# Binding a pyridoxamine 5'-phosphate oxidase domain with a small β-sheet

A phenylalanine on a β-strand lies at the heart of this binding site, with methionines and another aromatic ring nearby and charged residues farther out. It belongs to the target, a bacterial pyridoxamine 5'-phosphate oxidase N-terminal domain-containing protein. The binder is a 64-residue minibinder. All structures and outcomes here are computed predictions, not measurements.

Target sequence: MAEIALTDAMRDALAEVFTTRAFAMIATASKDGVPDMTFKGSMMVWDGEHLAYWERALGTTLRNMQENPNVCVMLTNFTNRTFYKWWGVAECLGEGELRQQVMDRTVAAELDRDPERRGYAIVIRVDKVSELGKITMERGA

Starting binder sequence: NFYFEIGNYYVYFVELEDDDTGDTYYVLIFYNKDTKKYKIVSVIIFDKNGDFIAILSEEDLFNQ

The two are predicted to dock like this:
Amino acid sequence: MAEIALTDAMRDALAEVFTTRAFAMIATASKDGVPDMTFKGSMMVWDGEHLAYWERALGTTLRNMQENPNVCVMLTNFTNRTFYKWWGVAECLGEGELRQQVMDRTVAAELDRDPERRGYAIVIRVDKVSELGKITMERGA
Amino acid sequence: NFYFEIGNYYVYFVELEDDDTGDTYYVLIFYNKDTKKYKIVSVIIFDKNGDFIAILSEEDLFNQ
């Protein structure tokens, strides 16, 4: 089991959401543990230890992360049998330079659905990764 | 189609086709095992050619 080091393969797999049958999802929960899950179109590898995406819906997903930052991101692609899960801690950025940087790297298909740019940059520090159901990376390993 | 469990919920991942348009919908559904109620929480849509149309959150589905 390796330390967290997000890969170009993960970056490429997340980038395929709009061009293949790839499905990225994020699971969140309220402070009381009520779960939620939704598809997300802008999930990306931010750097070796973080994922990021643009949260434009401003609903249950955002509210959950603001009161309980524990998240799980899943990507599945049935065409090439890709199956990642990332567990981490989310930071929700409503202003600032990092928010702008995430916005600048967000795919046009999602950013254009937020014309007023009211969204939050979500930056997720990844603490554990599984591939095809097996844990392959964990922080502190 | 498949499903998995999170806490007291089953979460279903369902593929549906609109017979009129040929669009394909991938739907996430939460089933609460206590209340026996279903809720659609997200949808992703592709057209008949396989091209991406949209990703819709619960908010997109009910606040349109």
């Amino acid at each position: 089991m390796a330390e967290i080091a997000l890969t170009d393969a993960m970056r490429d797999a997340l980038a395929e959401v709009f061009t293949t049958r790839a499905f990225a999802m994020i699971a969140t929960a309220s402070k009381d543990g009520v779960p939620d899950m939704t598809f997300k179109g802008s999930m990306m590898v931010w750097d070796g230890e973080h994922l990021a995406y643009w949260e434009r819906a401003l609903g249950t997903t955002l509210r959950n992360m603001q009161e309980n930052p524990n998240v799980c991101v899943m990507l599945t692609n049935f065409t090439n049998r890709t199956f990642y899960k990332w567990w981490g801690v989310a930071e929700c950025l409503g202003e600032g330079e990092l928010r702008q940087q995430v916005m600048d790297r967000t795919v046009a298909a999602e950013l254009d659905r937020d014309p007023e740019r009211r969204g939050y940059a979500i930056v997720i520090r990844v603490d554990k990764v599984s591939e095809l159901g097996k844990i392959t990376m964990e922080r502190g390993a | 189609n498949f499903y998995f469990e999170i806490g007291n919920y089953y979460v279903y991942f369902v593929e549906l086709e609109d017979d009129d348009t040929g669009d394909t919908y991938y739907v996430l559904i939460f089933y609460n095992k206590d209340t026996k109620k279903y809720k659609i929480v997200s949808v992703i849509i592709f057209d008949k050619n396989g091209d991406f149309i949209a990703i819709l959150s619960e908010e997109d589905l009910f606040n349109q």

That phenylalanine is target F39, and the binder's sheet initially meets it through F13, L28, S42, I44 and I55. Each round applies mutations to the working design, the best binder so far. Mutations always refer to the binder, and target residues are identified as such.

## Round 1: V27I+L28T+E58K

L28, on the binder's third strand, rests against target M25, M37, T38 and F39. Its neighbour V27 has no lasting contact, and E58, in the helix, lies near the like-charged target D36. The combination is predicted to be strongly deleterious and is dropped. No reliable binding mode emerges. Threonine may be too short and polar for this hydrophobic patch, though the other mutations could contribute.

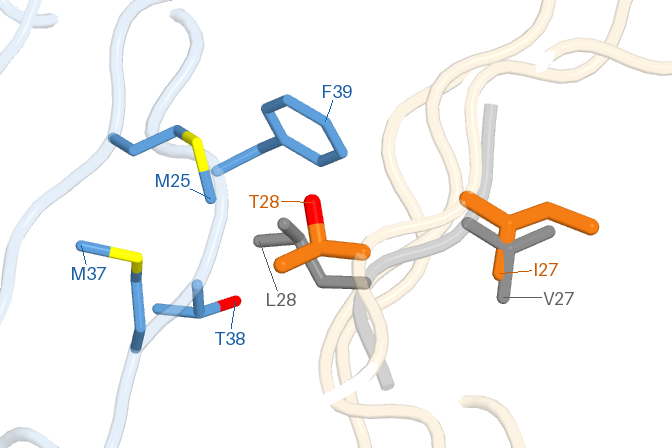
L28T and V27I beside target M25, M37, T38 and F39, with old side chains gray, new ones orange and target residues blue. Here and below, any dashes link polar atoms that lie close in one sampled model; the text goes by what most predictions agree on, which may be fewer bonds.

## Round 2: I6T+Y26F

I6, on the first strand, touches target P35. Y26, on the third, lies against target R21 and F23 and hydrogen-bonds to the arginine. These mutations are expected to hurt, so the starting design stays. The binder's placement becomes uncertain, perhaps because the tyrosine hydroxyl is gone or because threonine covers the proline less well.

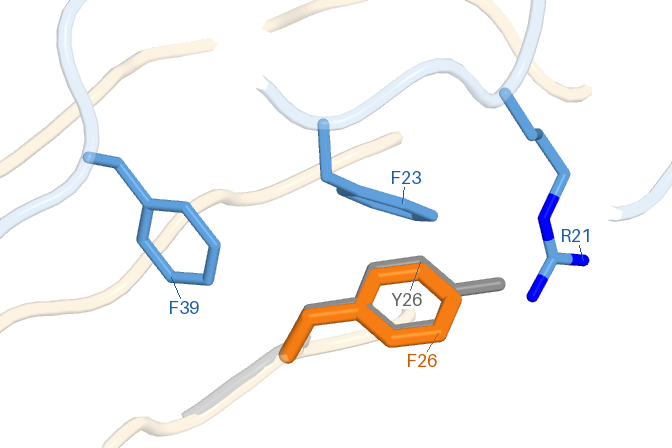
Y26F with target R21, F23 and F39.

## Round 3: Y26V+L28I

Two third-strand residues become β-branched: Y26, which faces target R21 and F23, and L28, which covers the patch around target M37 and F39. The pair is predicted to be deleterious and is not kept. The complex cannot be modelled with confidence. Valine probably lacks the reach of tyrosine, and isoleucine puts its bulk closer to the backbone than leucine does.

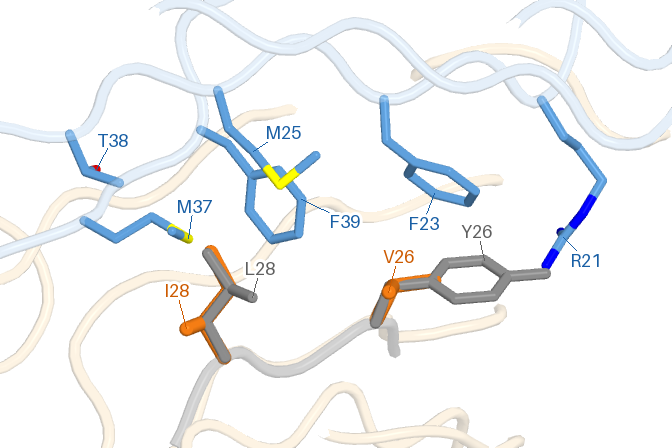
L28I and Y26V among target R21, F23, M25, M37, T38 and F39.

## Round 4: F30R+L56Y

F30, on the third strand, lies across target P35, D36 and M37, while L56, on the fifth, only grazes target R113. Replacing them is expected to hurt, and the working design stands. No clear docking arrangement results. Arginine could in principle pair with target D36, but that may not repay the loss of the phenyl ring's packing.

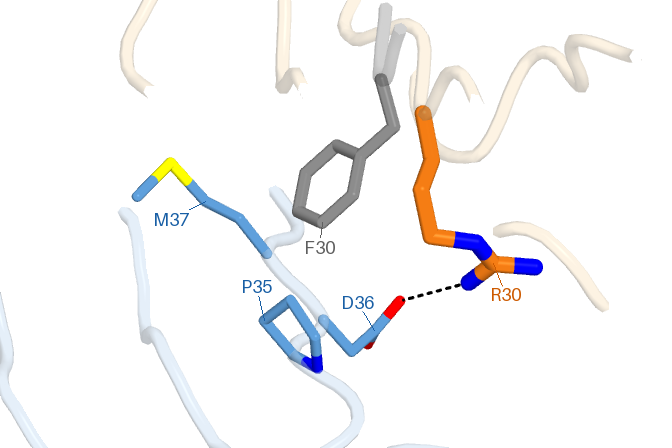
F30R next to target P35, D36 and M37.

## Round 5: I55R+E59F

I55, on the fifth strand, contacts target F39, and its backbone hydrogen-bonds to target R56 and R113. In the helix, E59 touches target G59 and bonds to the backbone of target T60. This variant is predicted to be deleterious and is discarded. It finds no dependable position on the target. Arginine may be unwelcome near the target's own arginines, and a phenyl ring cannot replace glutamate's hydrogen bond.

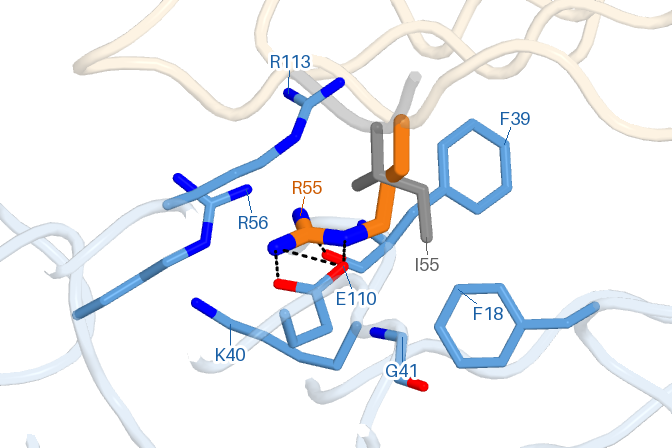
I55R with target F39, K40, R56, E110 and R113.

## Round 6: F4Y+F30Y+F52D

F4, on the first strand, touches target M37; F30 spans target P35 to M37; and the loop residue F52 meets target F18. Making all three more polar is expected to hurt badly, and none of the mutations is retained. The bound geometry is unresolved. A charge beside target F18 is a plausible cause, although partly burying the new hydroxyls could also be costly.

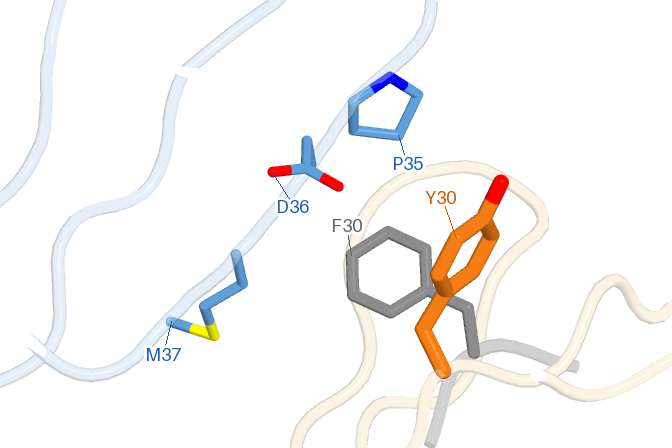
F30Y alongside target P35, D36 and M37.

## Round 7: I40A+V41K

On the fourth strand, I40 makes no persistent contact and V41 just brushes target D36, M37 and T38. The pair is predicted to be beneficial and enters the working design.

K41 forms a salt bridge with target D36, while A40 remains out of contact. The new charge pair is the likeliest explanation, especially as binder E58 sits near the same aspartate, but it is not tested alone. In exchange, F30 leaves target P35, and I55 and D60 lose their polar links to target R113.

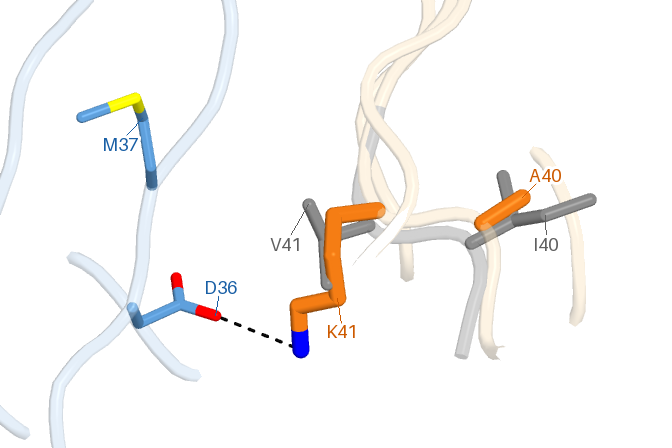
V41K and I40A with target D36 and M37.

## Round 8: Y26L+E58Y

Y26 hydrogen-bonds to target R21 and leans on target F23, and E58 is still close to target D36. The mutations are expected to hurt and are set aside. L26 touches target F23 and F39 but lets go of target R21, and Y58 finds no regular partner. Losing the tyrosine's contact with the arginine may outweigh the relief of charge repulsion, even though binder E15 gains a salt bridge to that arginine.

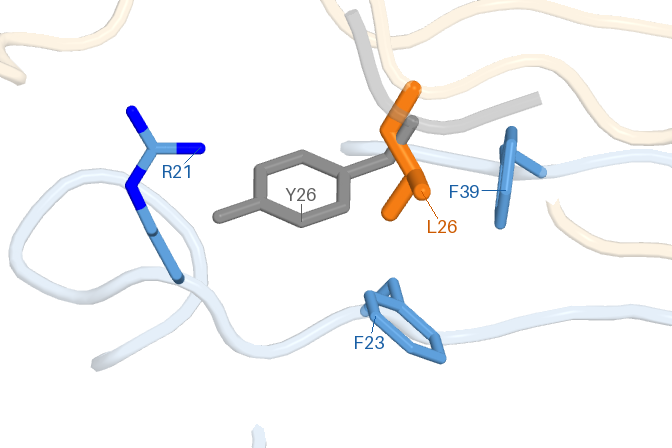
Y26L facing target R21, F23 and F39.

## Round 9: Y26W+S42A

Y26, the partner of target R21 and F23, changes along with S42, a fourth-strand residue that hydrogen-bonds to target T38 and the backbone of target F39. The result is predicted to be highly deleterious, leaving the round 7 design in place. No convincing complex is obtained. Alanine cannot make serine's side-chain hydrogen bonds and tryptophan may be too bulky, so either could be responsible.

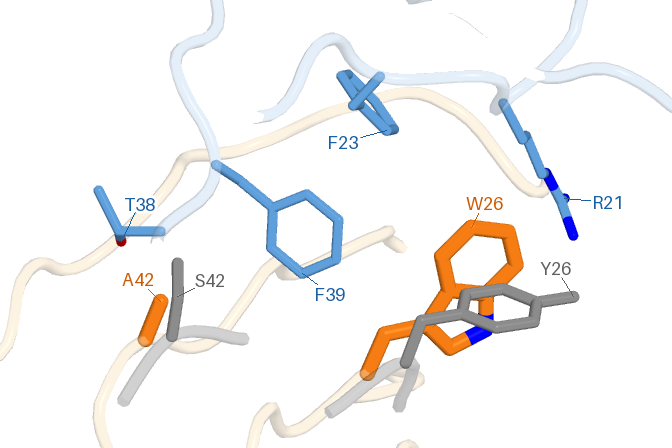
Y26W and S42A with target R21, F23, T38 and F39.

## Round 10: I44Q+D60E

I44, on the fourth strand, sits against target F23 and F39, and D60, in the helix, pairs with target R56. These mutations are expected to help, and both are carried forward.

Q44 keeps the aromatic contacts and adds hydrogen bonds to the backbone of target V17 and A22. E60 preserves the salt bridge, while I55 reaches target K40 and E59 gains a bond to target T60. Glutamine seems suited to a spot where exposed backbone borders hydrophobic rings, although the longer acid at binder position 60 may share the credit.

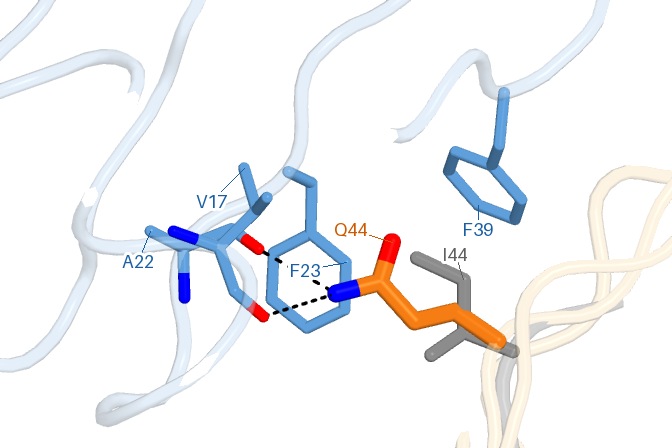
I44Q among target V17, A22, F23 and F39.

## Round 11: I6L+L28M

I6 contacts target P35, and L28 covers target M25, M37, T38 and F39. Together the exchanges are predicted to be beneficial, and the working design adopts them.

L6 now reaches target M37 as well, and M28 keeps leucine's partners. Elsewhere, binder F46 gains target F18 and T19, and binder F13 trades target F23 and F78 for target M25. Hydrophobic chains without β-branching may settle more easily here, but the two effects cannot be separated.

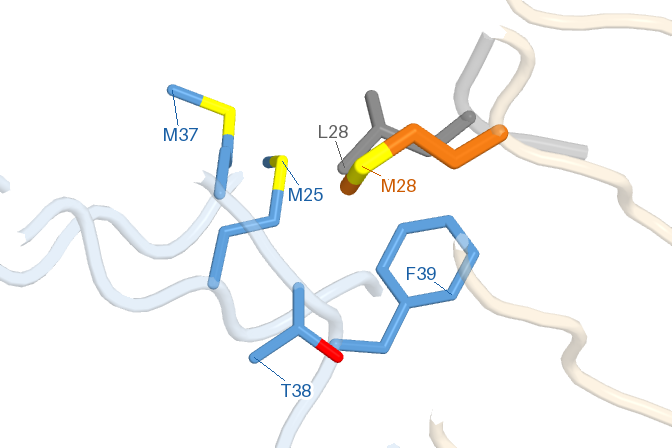
L28M against target M25, M37, T38 and F39.

## Round 12: I55H+E59F

I55 now nestles among target V17, F39, K40 and G41. E59 touches target A57 and G59 and bonds to the backbone of target T60. The change is expected to hurt considerably and is rejected.

H55 hydrogen-bonds to target E110 and the backbone of target G41 but gives up target V17 and K40. F59 lies on target G59 and T60 without a hydrogen bond. Binder Q44 also loses target V17, and binder F46 leaves target F18 and T19, suggesting that the new polar bonds come at the cost of the surrounding fit.

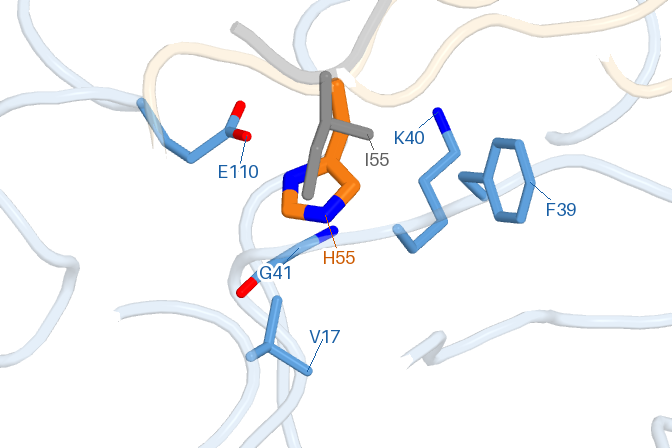
I55H with target V17, F39, K40, G41 and E110.

## Round 13: E15S+M28S+V43R

E15, on the second strand, forms a salt bridge with target R21. M28 covers the patch around target M37, and V43, on the fourth strand, skims target F39. Predicted to be severely deleterious, the set goes no further. The binder cannot be placed reliably. As in round 1, a small polar residue at binder position 28 is suspect, here alongside a lost salt bridge and an added charge.

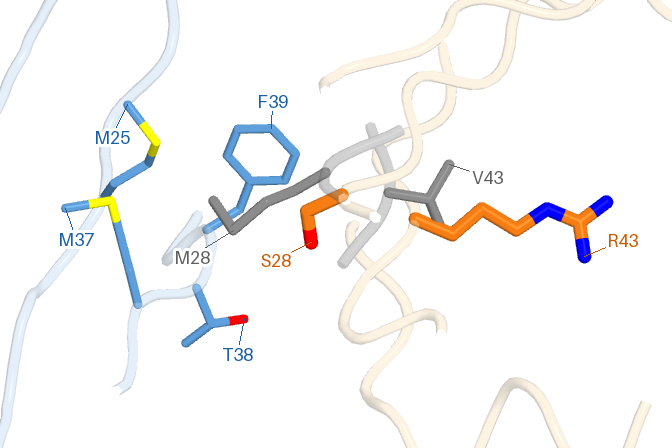
M28S and V43R near target M25, M37, T38 and F39.

## Round 14: F52L+L56E

F52 contacts target F18 and A109, and L56 rests on target R113. This pair is expected to hurt greatly, so the round 11 design remains.

L52 touches target V17 and F18 but no longer A109. Both E56 and E60 form salt bridges with target R113, while Q44 loses its bond to target V17 and F46 parts from target F18. The added charge pairs apparently cannot make up for disturbed packing around the target's helix.

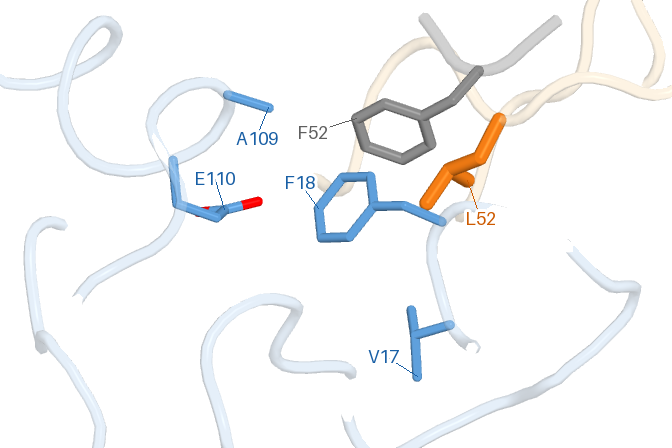
F52L beside target V17, F18, A109 and E110.

## Round 15: F30L+F52W

F30 lies on target D36 and M37, and F52 bridges target F18 and A109. The mutations are predicted to be markedly deleterious, and both phenylalanines stay.

L30 scarcely reaches the old partners, whereas W52 keeps those of F52. Binder Q44 and F46 again lose target V17 and F18, respectively, and E15 loses its salt bridge to target R21. Leucine may leave a gap, and the larger indole may displace its neighbours.

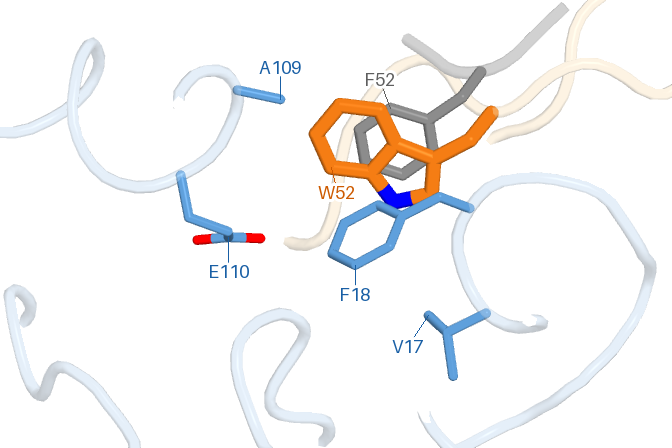
F52W with target V17, F18, A109 and E110.

## Round 16: Q44N+E58R+E59R

Q44 bonds to the backbone of target V17 and A22, E58 lies near target D36, and E59 bonds to the backbone of target T60. Changing all three is expected to hurt substantially, and the working design is unaltered.

N44 still touches target F23 and F39 but makes no hydrogen bonds to the target, probably because it is one methylene shorter. R58 has no stable contact, and R59 shifts to the backbone of target A57 and L58, which may add to the loss.

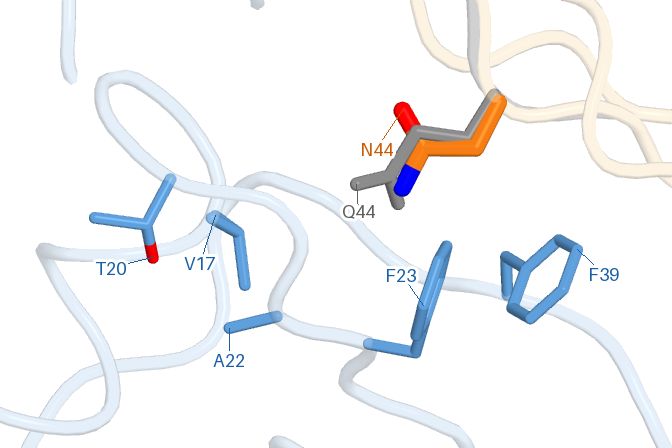
Q44N among target V17, T20, A22, F23 and F39.

## Round 17: F4N+F30H+E60K

F4 and F30 both meet target M37, F30 also touches target D36, and E60 pairs with target R56. The trio is predicted to be strongly deleterious and is abandoned. No trustworthy bound structure appears. Polar groups probably cover the methionine poorly, and lysine would face an arginine of like charge.

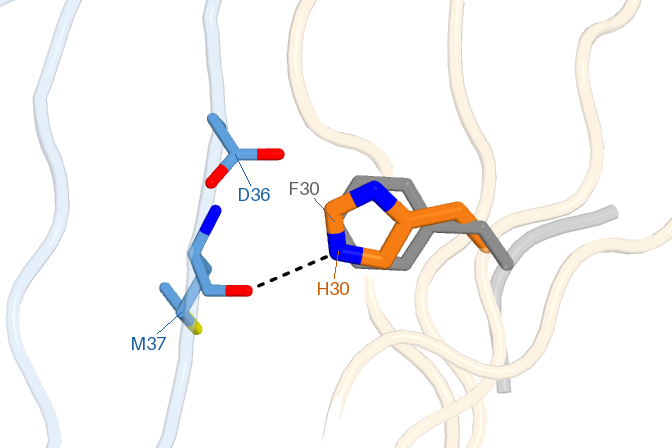
F30H next to target D36 and M37.

## Round 18: Y3L+F13I+M28L

Y3, on the first strand, has no consistent contact. F13, on the second, touches target M25 and F39, and M28 covers target M25, M37, T38 and F39. The combination is expected to help and becomes the working design.

L3 takes over target F78 from binder F2, I13 meets target F23 and F39, and L28 retains target M37, T38 and F39. The contacts are mostly redistributed and do not clearly explain the gain.

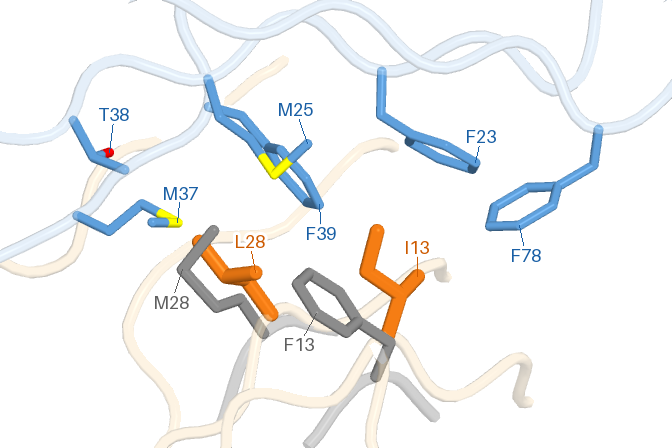
M28L and F13I with target F23, M25, M37, T38, F39 and F78.

## The resulting design

The round 18 design is the best overall and is predicted to be far better than the start, with a confidently modelled interface. It carries Y3L+I6L+F13I+I40A+V41K+I44Q+D60E, position 28 having returned to leucine.

Final binder sequence: NFLFELGNYYVYIVELEDDDTGDTYYVLIFYNKDTKKYKAKSVQIFDKNGDFIAILSEEELFNQ

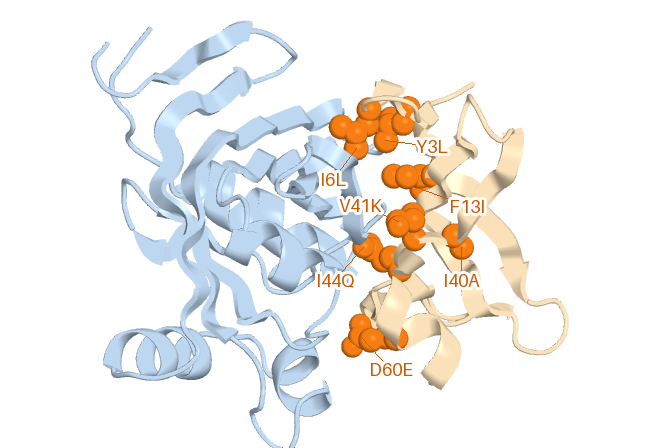
The final complex, with the target pale blue, the binder pale orange and side chains that differ from the start as orange spheres.

## What this target wants from a binder

The predictions favor a hydrophobic sheet face over target F23, M37 and F39. On the binder, this means leucine or methionine at 28, isoleucine at 55 and phenylalanine at 4 and 30, supported by aliphatic residues at 3, 6 and 13. They also favor keeping Y26 against target R21 and F23, and F46 and F52 against target F18.

The favored polar residues each have a partner within reach: K41 for target D36, S42 for target T38 and the F39 backbone, Q44 for the backbone of target V17 and A22, E59 for target T60, and an acid at 60 for target R56.

Because the mutations come in groups, single-position rules remain inferences. With that caution, the predictions argue against small polar or β-branched residues at binder position 28, arginine or histidine at 55, a shorter amide at 44, a positive charge at 60, and the replacements tried for Y26, F30, S42, F52 and E59. New salt bridges and hydrogen bonds appear most useful when the packing around them is preserved.